User: The target is a glyoxalase from Spirosomataceae, and the sequence may be one domain of it. The binder is a 94-residue minibinder.

Target sequence: MNLVISSAEQFQNDTLRPILKAQNELLVALFRHYLQKRKIAFERFSPEDQLAHIEQIIRKDLQFRSLLLGTIVGHLSPAQYLIFLQDEEELNRRTINMLIRRLQSQLVAVGN

Starting binder sequence, the first parent sequence: QRLSRRERERLIRRLRRRFRTALREVMEEEEEEEGEEEEEELISEVSELFGDFLDEVDDNPGVSLREIVRNFLRRQAGSAPGRTLRRVLRRIFQ

Co-folded model of the target and the binder:
């Protein structure tokens, strides 16, 4: 079996992941502010509920999701944006999944 | 088992090199049912998770590799890609 990395996966790894990594502190701050503004007692949830809540917020609150996507897409050069548009639906999906998993990793202490 | 920056970079490169072979082997072990499209989706999803796992290794120099693996896989325990990644990582680390 020959495993071939798709162009979308290559773009995700070469371009999108470095941007998400560089934006880490901002992403955490945006999410903590979201929780504070809505008076969500996130720290009182179980770890499992914290994971679920992060995913639910990002998948369901389309305005907030667009804000988060904008912090990533806004760092693409015009040429990179044209590449992003060639597979926009797939790259949006991949970006949303990375945002969810990164915030879960940063905000939830599951191993203790 | 805290790793220096260079040790961490070497570890990440080693994990990347071994990932493709390990994934292929794991997928071949599960190759009893047809569904080439479903297999391709699973491979893609596991590869995405592996990328997220490598980011976590790179981002957490003060955390042991064993703890990173445990925490990451625990967050992914309820999904088929998460279960497959566990098998792949177990093969890499044997």
């Amino acid at each position: 079996m020959n495993l071939v990395i798709s162009s979308a996966e290559q773009f995700q790894n070469d371009t999108l992941r470095p941007i998400l990594k560089a934006q880490n502190e901002l992403l955490v701050a945006l999410f903590r502010h979201y929780l504070q503004k809505r008076k969500i007692a996130f720290e009182r949830f179980s770890p499992e509920d914290q994971l679920a809540h992060i995913e639910q917020i990002i998948r369901k609150d389309l305005q907030f999701r667009s804000l988060l996507l904008g912090t990533i897409v806004g760092h693409l050069s015009p040429a990179q944006y044209l590449i992003f548009l060639q597979d926009e639906e797939e790259l949006n999906r991949r970006t949303i999944n990375m945002l969810i998993r990164r915030l879960q990793s940063q905000l939830v202490a599951v191993g203790n | 088992q805290r790793l220096s920056r260079r040790e961490r970079e070497r570890l990440i490169r080693r994990l990347r090199r071994r990932f493709r072979t390990a994934l292929r082997e794991v997928m071949e072990e599960e190759e009893e049912e047809e569904g080439e499209e479903e297999e391709e989706e699973l491979i893609s999803e596991v590869s995405e998770l592996f990328g997220d796992f490598l980011d976590e290794v790179d981002d957490n120099p003060g955390v042991s590799l064993r703890e990173i693996v445990r925490n990451f896989l625990r967050r992914q325990a309820g999904s088929a890609p998460g279960r497959t990644l566990r098998r792949v990582l177990r093969r890499i680390f044997q």

Structures and outcomes alike are computed here, not measured: each verdict reflects how favorable a model finds the interface. First mutant: F19→Y, in helix 1 of the binder. What does the swap do?

Reply: The modelled interface improves, so Y19 joins the parent sequence. The contacts don't say why. Neither F19 nor Y19 has a steady contact with the target, and the swap only adds a hydroxyl to an aromatic ring. The gain is real in the prediction but unexplained at the interface.

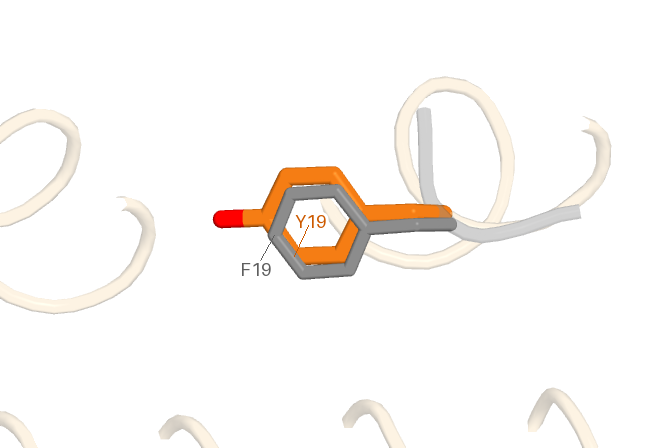
Close-up of F19→Y, with the old side chain in gray, the new one in orange and target residues in blue, though none is close enough to be drawn. Only one of the repeated predictions is pictured each time, with dashes for its possible hydrogen bonds; the discussion ignores those that don't recur across predictions.

User: Next, E34→L, in the loop after helix 1. It trades a negative charge for a greasy side chain. Does that matter?

Reply: Hardly: the modelled interface stays about the same, and the parent sequence keeps E34. Neither side chain has a steady contact with the target, which probably explains why even a large change of chemistry passes unnoticed here.

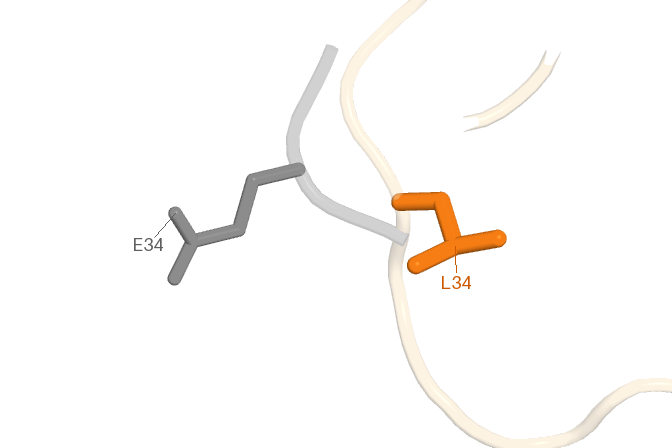
Close-up of E34→L, with no target residue close enough to be drawn.

User: Now helix 2. E48 forms salt bridges with the target's R93 and R94, and its backbone hydrogen-bonds to the target's R17. What if E48→D keeps the charge but shortens the side chain?

Reply: The modelled interface deteriorates sharply, and E48 stays. D48 keeps the backbone hydrogen bond to R17 and the salt bridge with R94, and gains a hydrogen bond to the target's Q12. It loses the salt bridge with R93, though, and now lies near the like-charged E9 of the target. A likely reason is length: the shorter acid serves this pair of arginines less well.

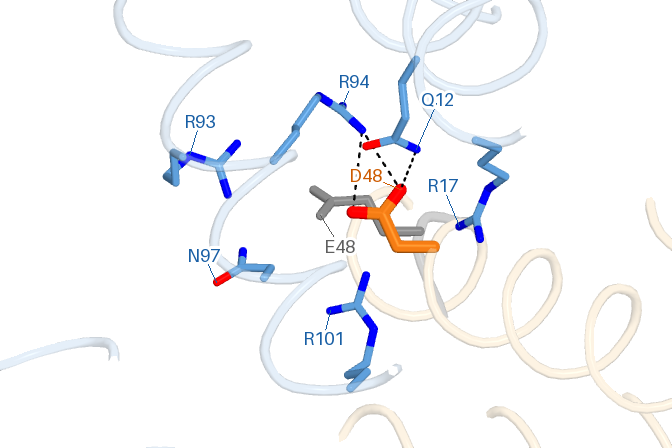
Close-up of E48→D beside the target's Q12, R17, R93, R94, N97 and R101.

User: G51 is also in helix 2, with its backbone hydrogen-bonded to the target's R17. What does a long side chain do there, in G51→M?

Reply: It leaves the modelled interface about where it was, so G51 is retained. M51 lies against the target's N13 and R17, but the neighboring E48 loses its backbone hydrogen bond to R17 and its salt bridge with R93, while gaining contact with Q12. These gains and losses may roughly cancel.

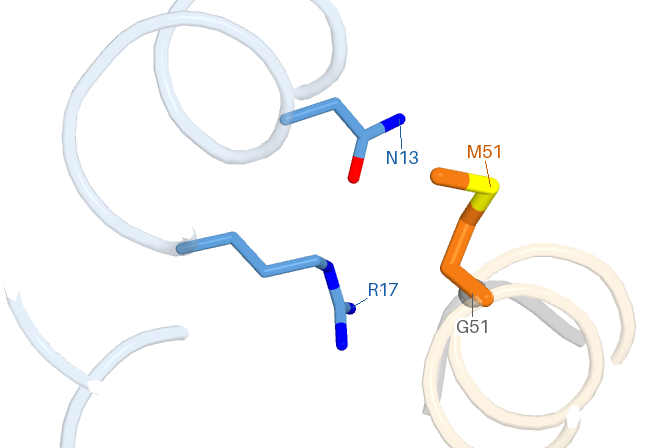
Close-up of G51→M beside the target's N13 and R17.

User: L49 rests against the target's R101. Would an aromatic ring do better, as in L49→F?

Reply: No better and no worse: the modelled interface is essentially unchanged, and L49 remains. F49 covers the same arginine. Both side chains are bulky and nonpolar, which may be why the model treats them as interchangeable.

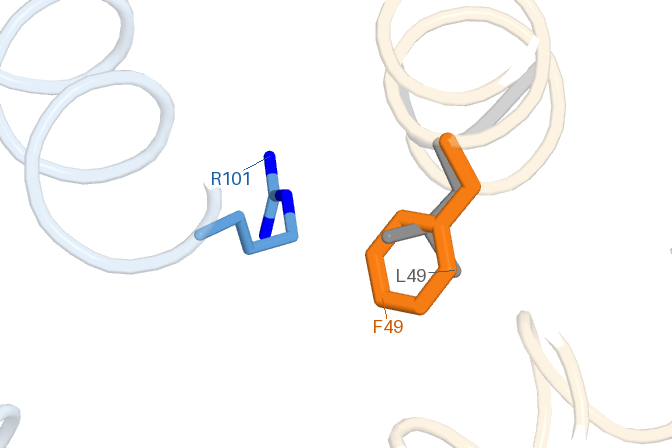
Close-up of L49→F beside the target's R101.

User: What about two acids at once, E48→D/G51→D?

Reply: The modelled interface deteriorates, and neither swap is kept. D48 repeats its earlier pattern, losing R93 and approaching E9. D51 packs against R17 but forms no salt bridge with it. Since E48→D is harmful by itself, the shortened acid probably accounts for much of this, and the pair shows no sign that D51 makes up for it.

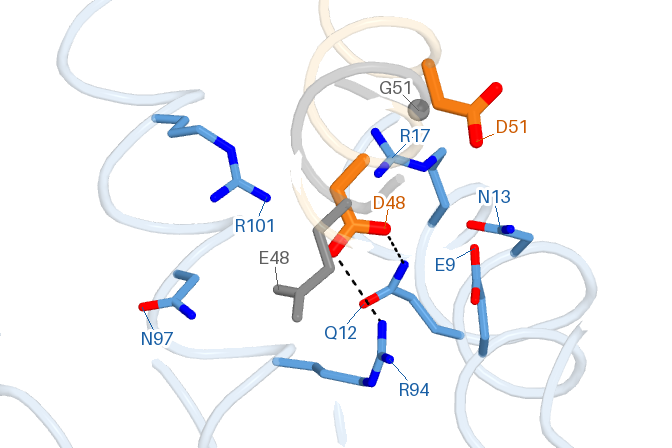
Close-up of E48→D/G51→D beside the target's E9, Q12, N13, R17, R94, N97 and R101.

User: Further along helix 2, D55 bridges the target's R17 and K21, while E56 only grazes S105. How does D55→E/E56→N fare?

Reply: Worse: the modelled interface deteriorates, and the parent sequence is unchanged. E55 still pairs with R17 and picks up R102, but it gives up K21. N56 grazes S105 just as E56 did. The lost lysine contact is a plausible cause, though the two swaps aren't separated.

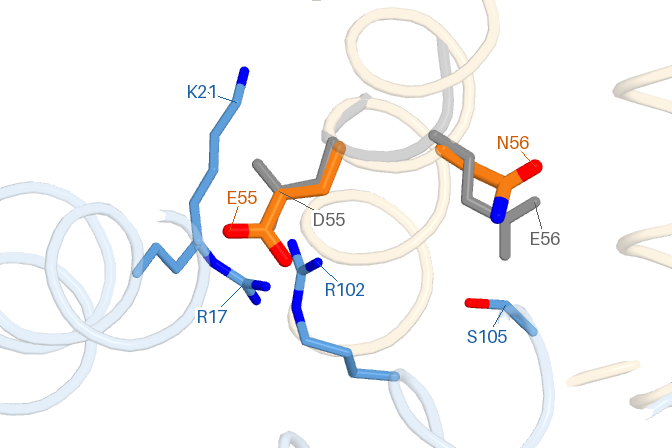
Close-up of D55→E/E56→N beside the target's R17, K21, R102 and S105.

User: D58 forms a salt bridge with the target's K21. What happens in the mutant L49→F/D58→L?

Reply: The modelled interface deteriorates sharply, and both swaps are dropped. F49 still covers R101, and that swap was neutral by itself, so suspicion falls on D58→L. Leucine has no charge to offer K21 and scarcely meets it.

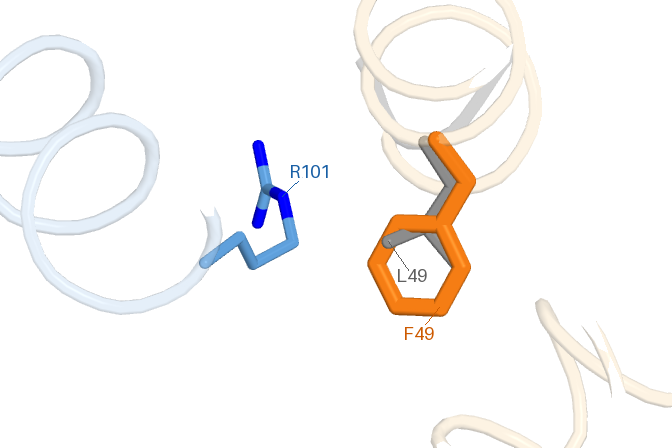
Close-up of L49→F, one of this mutant's two swaps, beside the target's R101.

User: D52 forms salt bridges with the target's R17 and R101. Can a large aromatic replace them, in D52→F?

Reply: Not in this prediction: the modelled interface deteriorates sharply, and D52 stays. F52 does find surface to cover, on the target's N97, M98 and R101, but both salt bridges vanish. Nearby, S44 loses its hydrogen bond to R94 and E48 its backbone hydrogen bond to R17. The likely lesson is that added contact area doesn't repay lost charge pairing here.

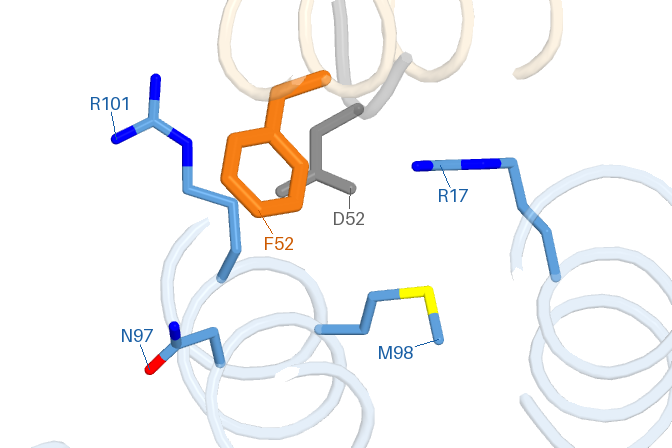
Close-up of D52→F beside the target's R17, N97, M98 and R101.

User: R24 in helix 1 lies on the target's M1 and L3. What if both it and E48 become asparagine, R24→N/E48→N?

Reply: The modelled interface again deteriorates sharply, and the parent sequence stands. N48 can hydrogen-bond to Q12 and R94, but, being uncharged, it forms no salt bridges. N24 keeps L3 and loses M1. The missing charge at 48 is a reasonable suspect, but the shorter residue at 24 may contribute.

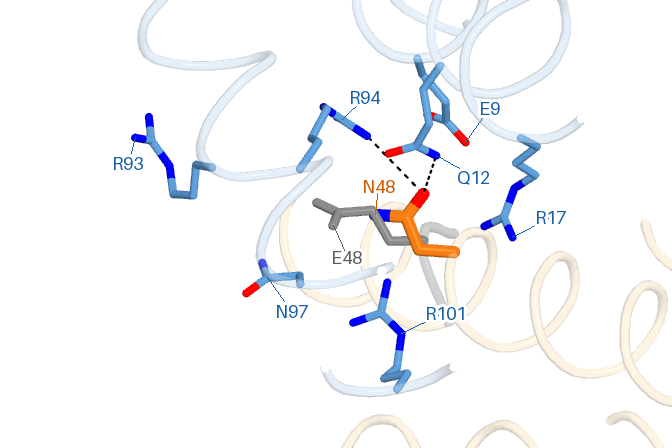
Close-up of E48→N, one of this mutant's two swaps, beside the target's E9, Q12, R17, R93, R94, N97 and R101.

User: R75, in helix 3, packs against the target's L51, Q104, S105 and V110. How about G51→I/R75→H?

Reply: Another sharp deterioration of the modelled interface, so G51 and R75 both stay. H75 keeps L51, S105 and V110 and gains V108, but loses Q104. I51 packs on R17, while E48 loses its backbone hydrogen bond there and its salt bridge with R93. G51→M cost E48 those same contacts without harm, so they can't be the whole explanation. Which swap does the damage remains open.

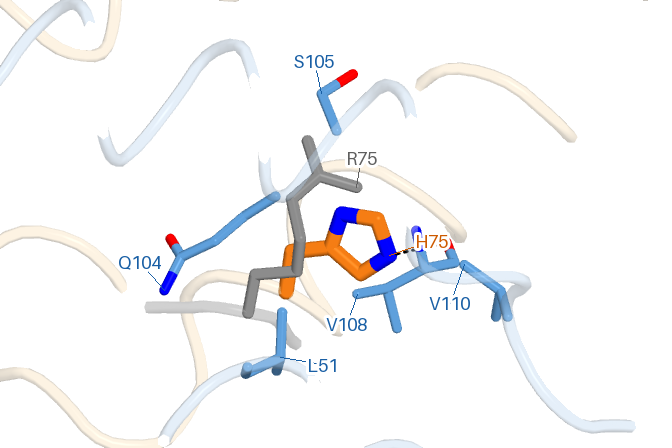
Close-up of R75→H, one of this mutant's two swaps, beside the target's L51, Q104, S105, V108 and V110.

User: What if two helix 2 contacts are trimmed back together, L49→S/D52→G?

Reply: The modelled interface deteriorates sharply, and the parent sequence keeps L49 and D52. The model can't settle on how this mutant sits against the target, so there are no dependable new contacts to compare. The swaps remove a nonpolar side chain from R101 and an acid from R17 and R101. Losing the acid fits the poor result of D52→F, but the share due to L49→S is unknown.

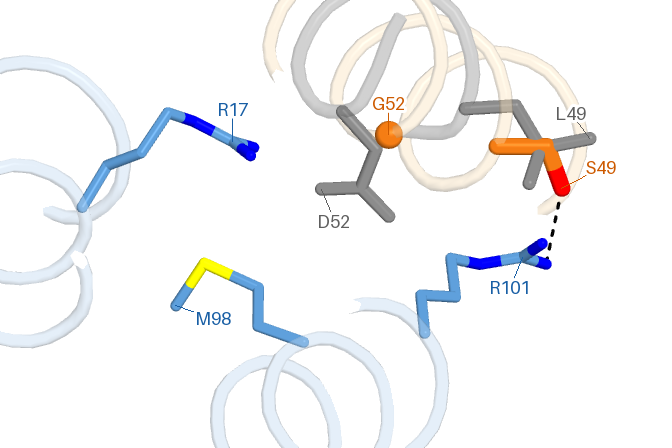
Close-up of L49→S/D52→G beside the target's R17, M98 and R101.

User: And R24→K/E56→F, a conservative swap in helix 1 with a bulky one in helix 2?

Reply: The modelled interface deteriorates, and both are set aside. K24 still covers M1 and L3. F56 gains packing on S105 and V110, yet S44 loses its hydrogen bond to R94 and L49 its packing on R101. Perhaps the bulky ring disturbs its surroundings, but the swaps were made together and the cause isn't isolated.

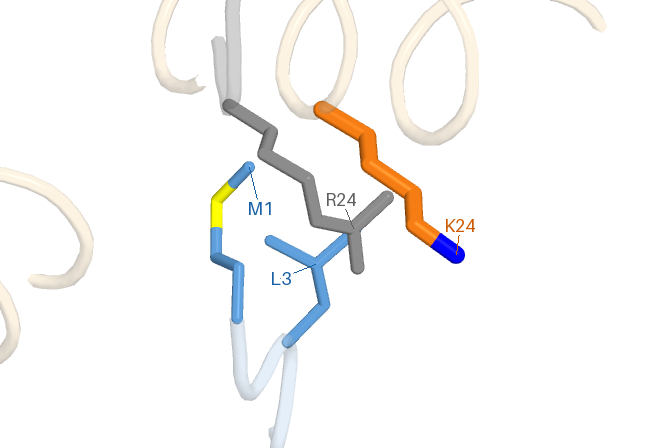
Close-up of R24→K, one of this mutant's two swaps, beside the target's M1 and L3.

User: Back to D55, this time alone: D55→S?

Reply: The modelled interface deteriorates, and D55 is kept. Serine is small and uncharged, so the salt bridges with R17 and K21 both go, leaving only slight contact with R17. Neighboring D59 moves onto K21 but evidently doesn't compensate. Loss of charge is the simplest explanation.

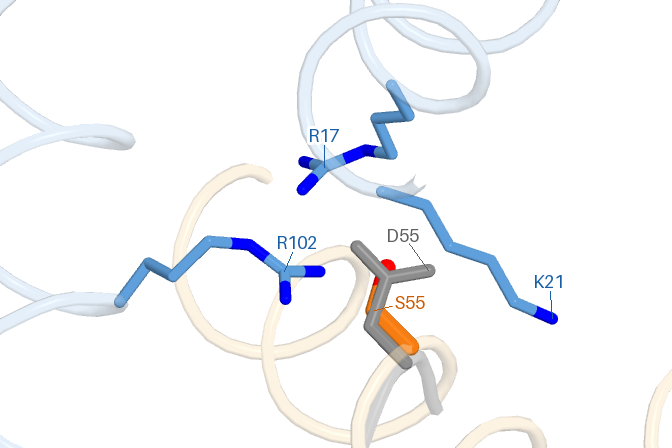
Close-up of D55→S beside the target's R17, K21 and R102.

User: D59 pairs with the target's R102, while R8, near the start of helix 1, touches nothing steadily. What does R8→I/D59→E do?

Reply: The modelled interface improves, and both swaps enter the parent sequence alongside Y19. E59 keeps the salt bridge with R102 and also packs on K21, which its extra length may allow. I8 has no steady target contact. The visible change favors E59, but R8→I can't be ruled out as a contributor.

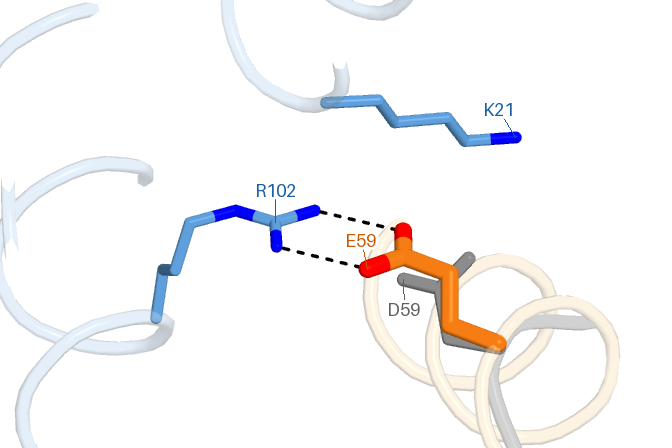
Close-up of D59→E, one of this mutant's two swaps, beside the target's K21 and R102.

User: In helix 3, R70 hydrogen-bonds to the target's N112 and N71 packs on V110. What about R70→T/N71→L?

Reply: The modelled interface deteriorates, so R70 and N71 remain. L71 still packs on V110, but the shorter T70 has no steady contact and the link to N112 is gone. That loss may explain the result, though N71→L isn't tested separately.

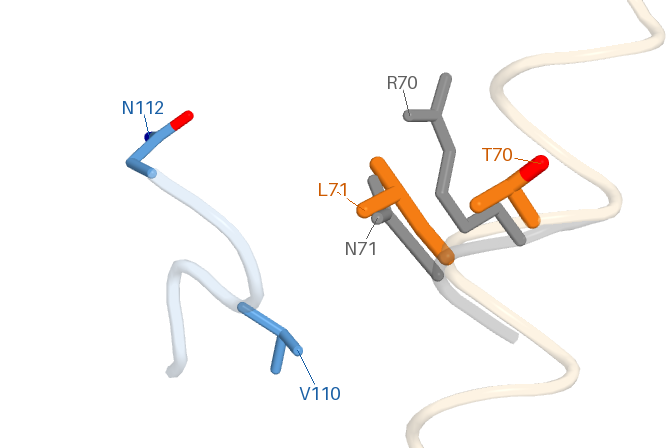
Close-up of R70→T/N71→L beside the target's V110 and N112.

User: In the current parent sequence, E48 also reaches the target's R101. Does E48→D fare differently here, combined with Q76→N in helix 3?

Reply: It still fails to help: the modelled interface deteriorates, and both swaps are rejected. D48 pairs with R17 and R101 but loses its salt bridges with R93 and R94. N76 grazes R101 much as Q76 did. The shorter acid is again the likelier problem, though not a proven one.

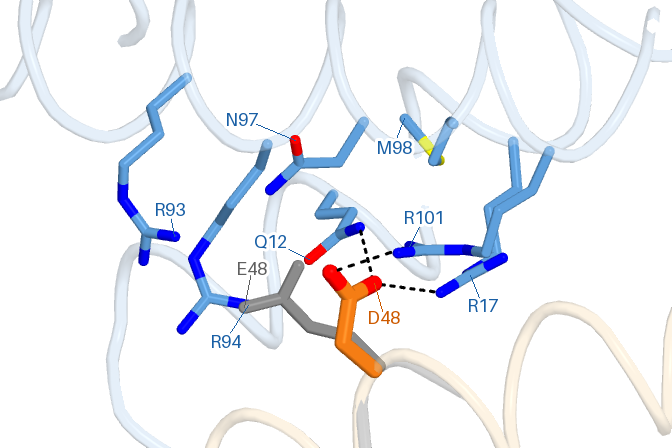
Close-up of E48→D, one of this mutant's two swaps, beside the target's Q12, R17, R93, R94, N97, M98 and R101.

User: R74, in helix 3, packs on the target's V110 and N112, and L89, in helix 4, has no steady contact. How does R74→I/L89→F do?

Reply: The modelled interface improves, and both swaps are adopted. I74 gives up N112 but keeps V110, where a nonpolar side chain is a natural match. E56 loses a hydrogen bond to S105, evidently at no net cost. F89 has no steady target contact, so its share of the gain is unclear.

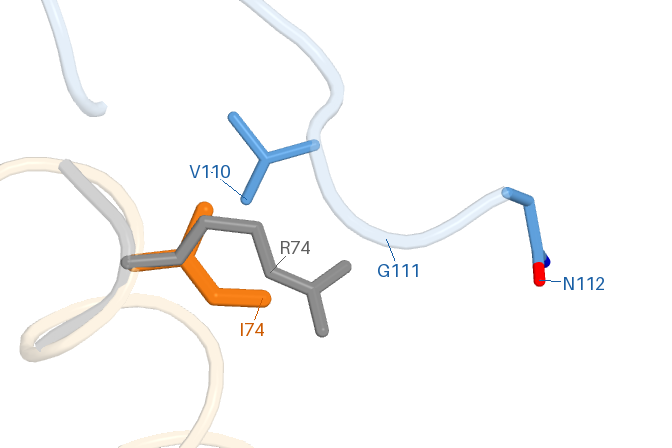
Close-up of R74→I, one of this mutant's two swaps, beside the target's V110, G111 and N112.

User: Which sequence is best overall, and how does it compare with the start?

Reply: The last parent sequence, carrying R8→I, F19→Y, D59→E, R74→I and L89→F, is predicted to be far better than the start, with a confidently modelled interface.

Final binder sequence: QRLSRREIERLIRRLRRRYRTALREVMEEEEEEEGEEEEEELISEVSELFGDFLDEVDENPGVSLREIVRNFLIRQAGSAPGRTLRRVFRRIFQ

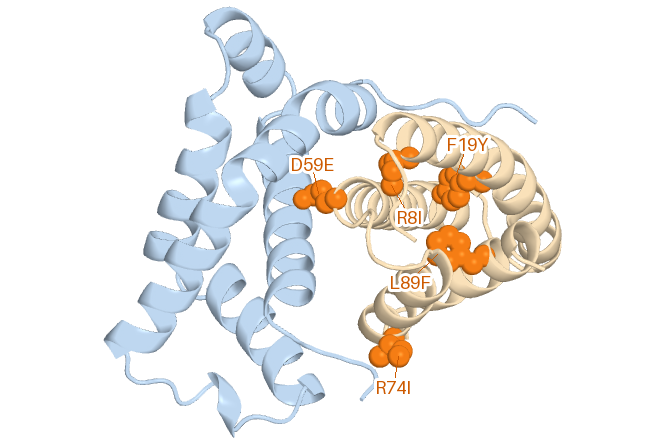
The whole final complex, with the target in pale blue, the binder in pale orange and the side chains that differ from the start as orange spheres.

User: So what does this target want from a binder?

Reply: Above all, the predictions favor an acidic helix 2 facing the target's basic residues: R17, K21, R93, R94, R101 and R102. Position 48 wants glutamate, since every mutant with aspartate or asparagine there deteriorates. Positions 52 and 55 want aspartate: D52→F and D55→S each do harm alone, and E55 does no better in its pair. D58 also looks important for K21, judging from one double mutant. At 59 an acid pairs with R102, and glutamate appears preferable, though it arrived together with R8→I.

Between the acids, position 49 accepts leucine or phenylalanine against R101. Position 51 tolerates glycine or methionine, while its aspartate and isoleucine versions were tried only in losing pairs.

Helix 3 covers the target's V110 region. Isoleucine at 74 suits it, with the caveat that L89→F came too. Keeping R70, N71 and R75 is the cautious choice, as the mutants altering them deteriorate, but none was changed alone. In helix 1, R24 lies on M1, and its replacements appeared only in losing pairs.

What to avoid is removing helix 2's negative charges, or shortening E48, in exchange for more packing. And some predicted gains, such as F19→Y, come from positions without steady target contact, so the contacts don't tell the whole story.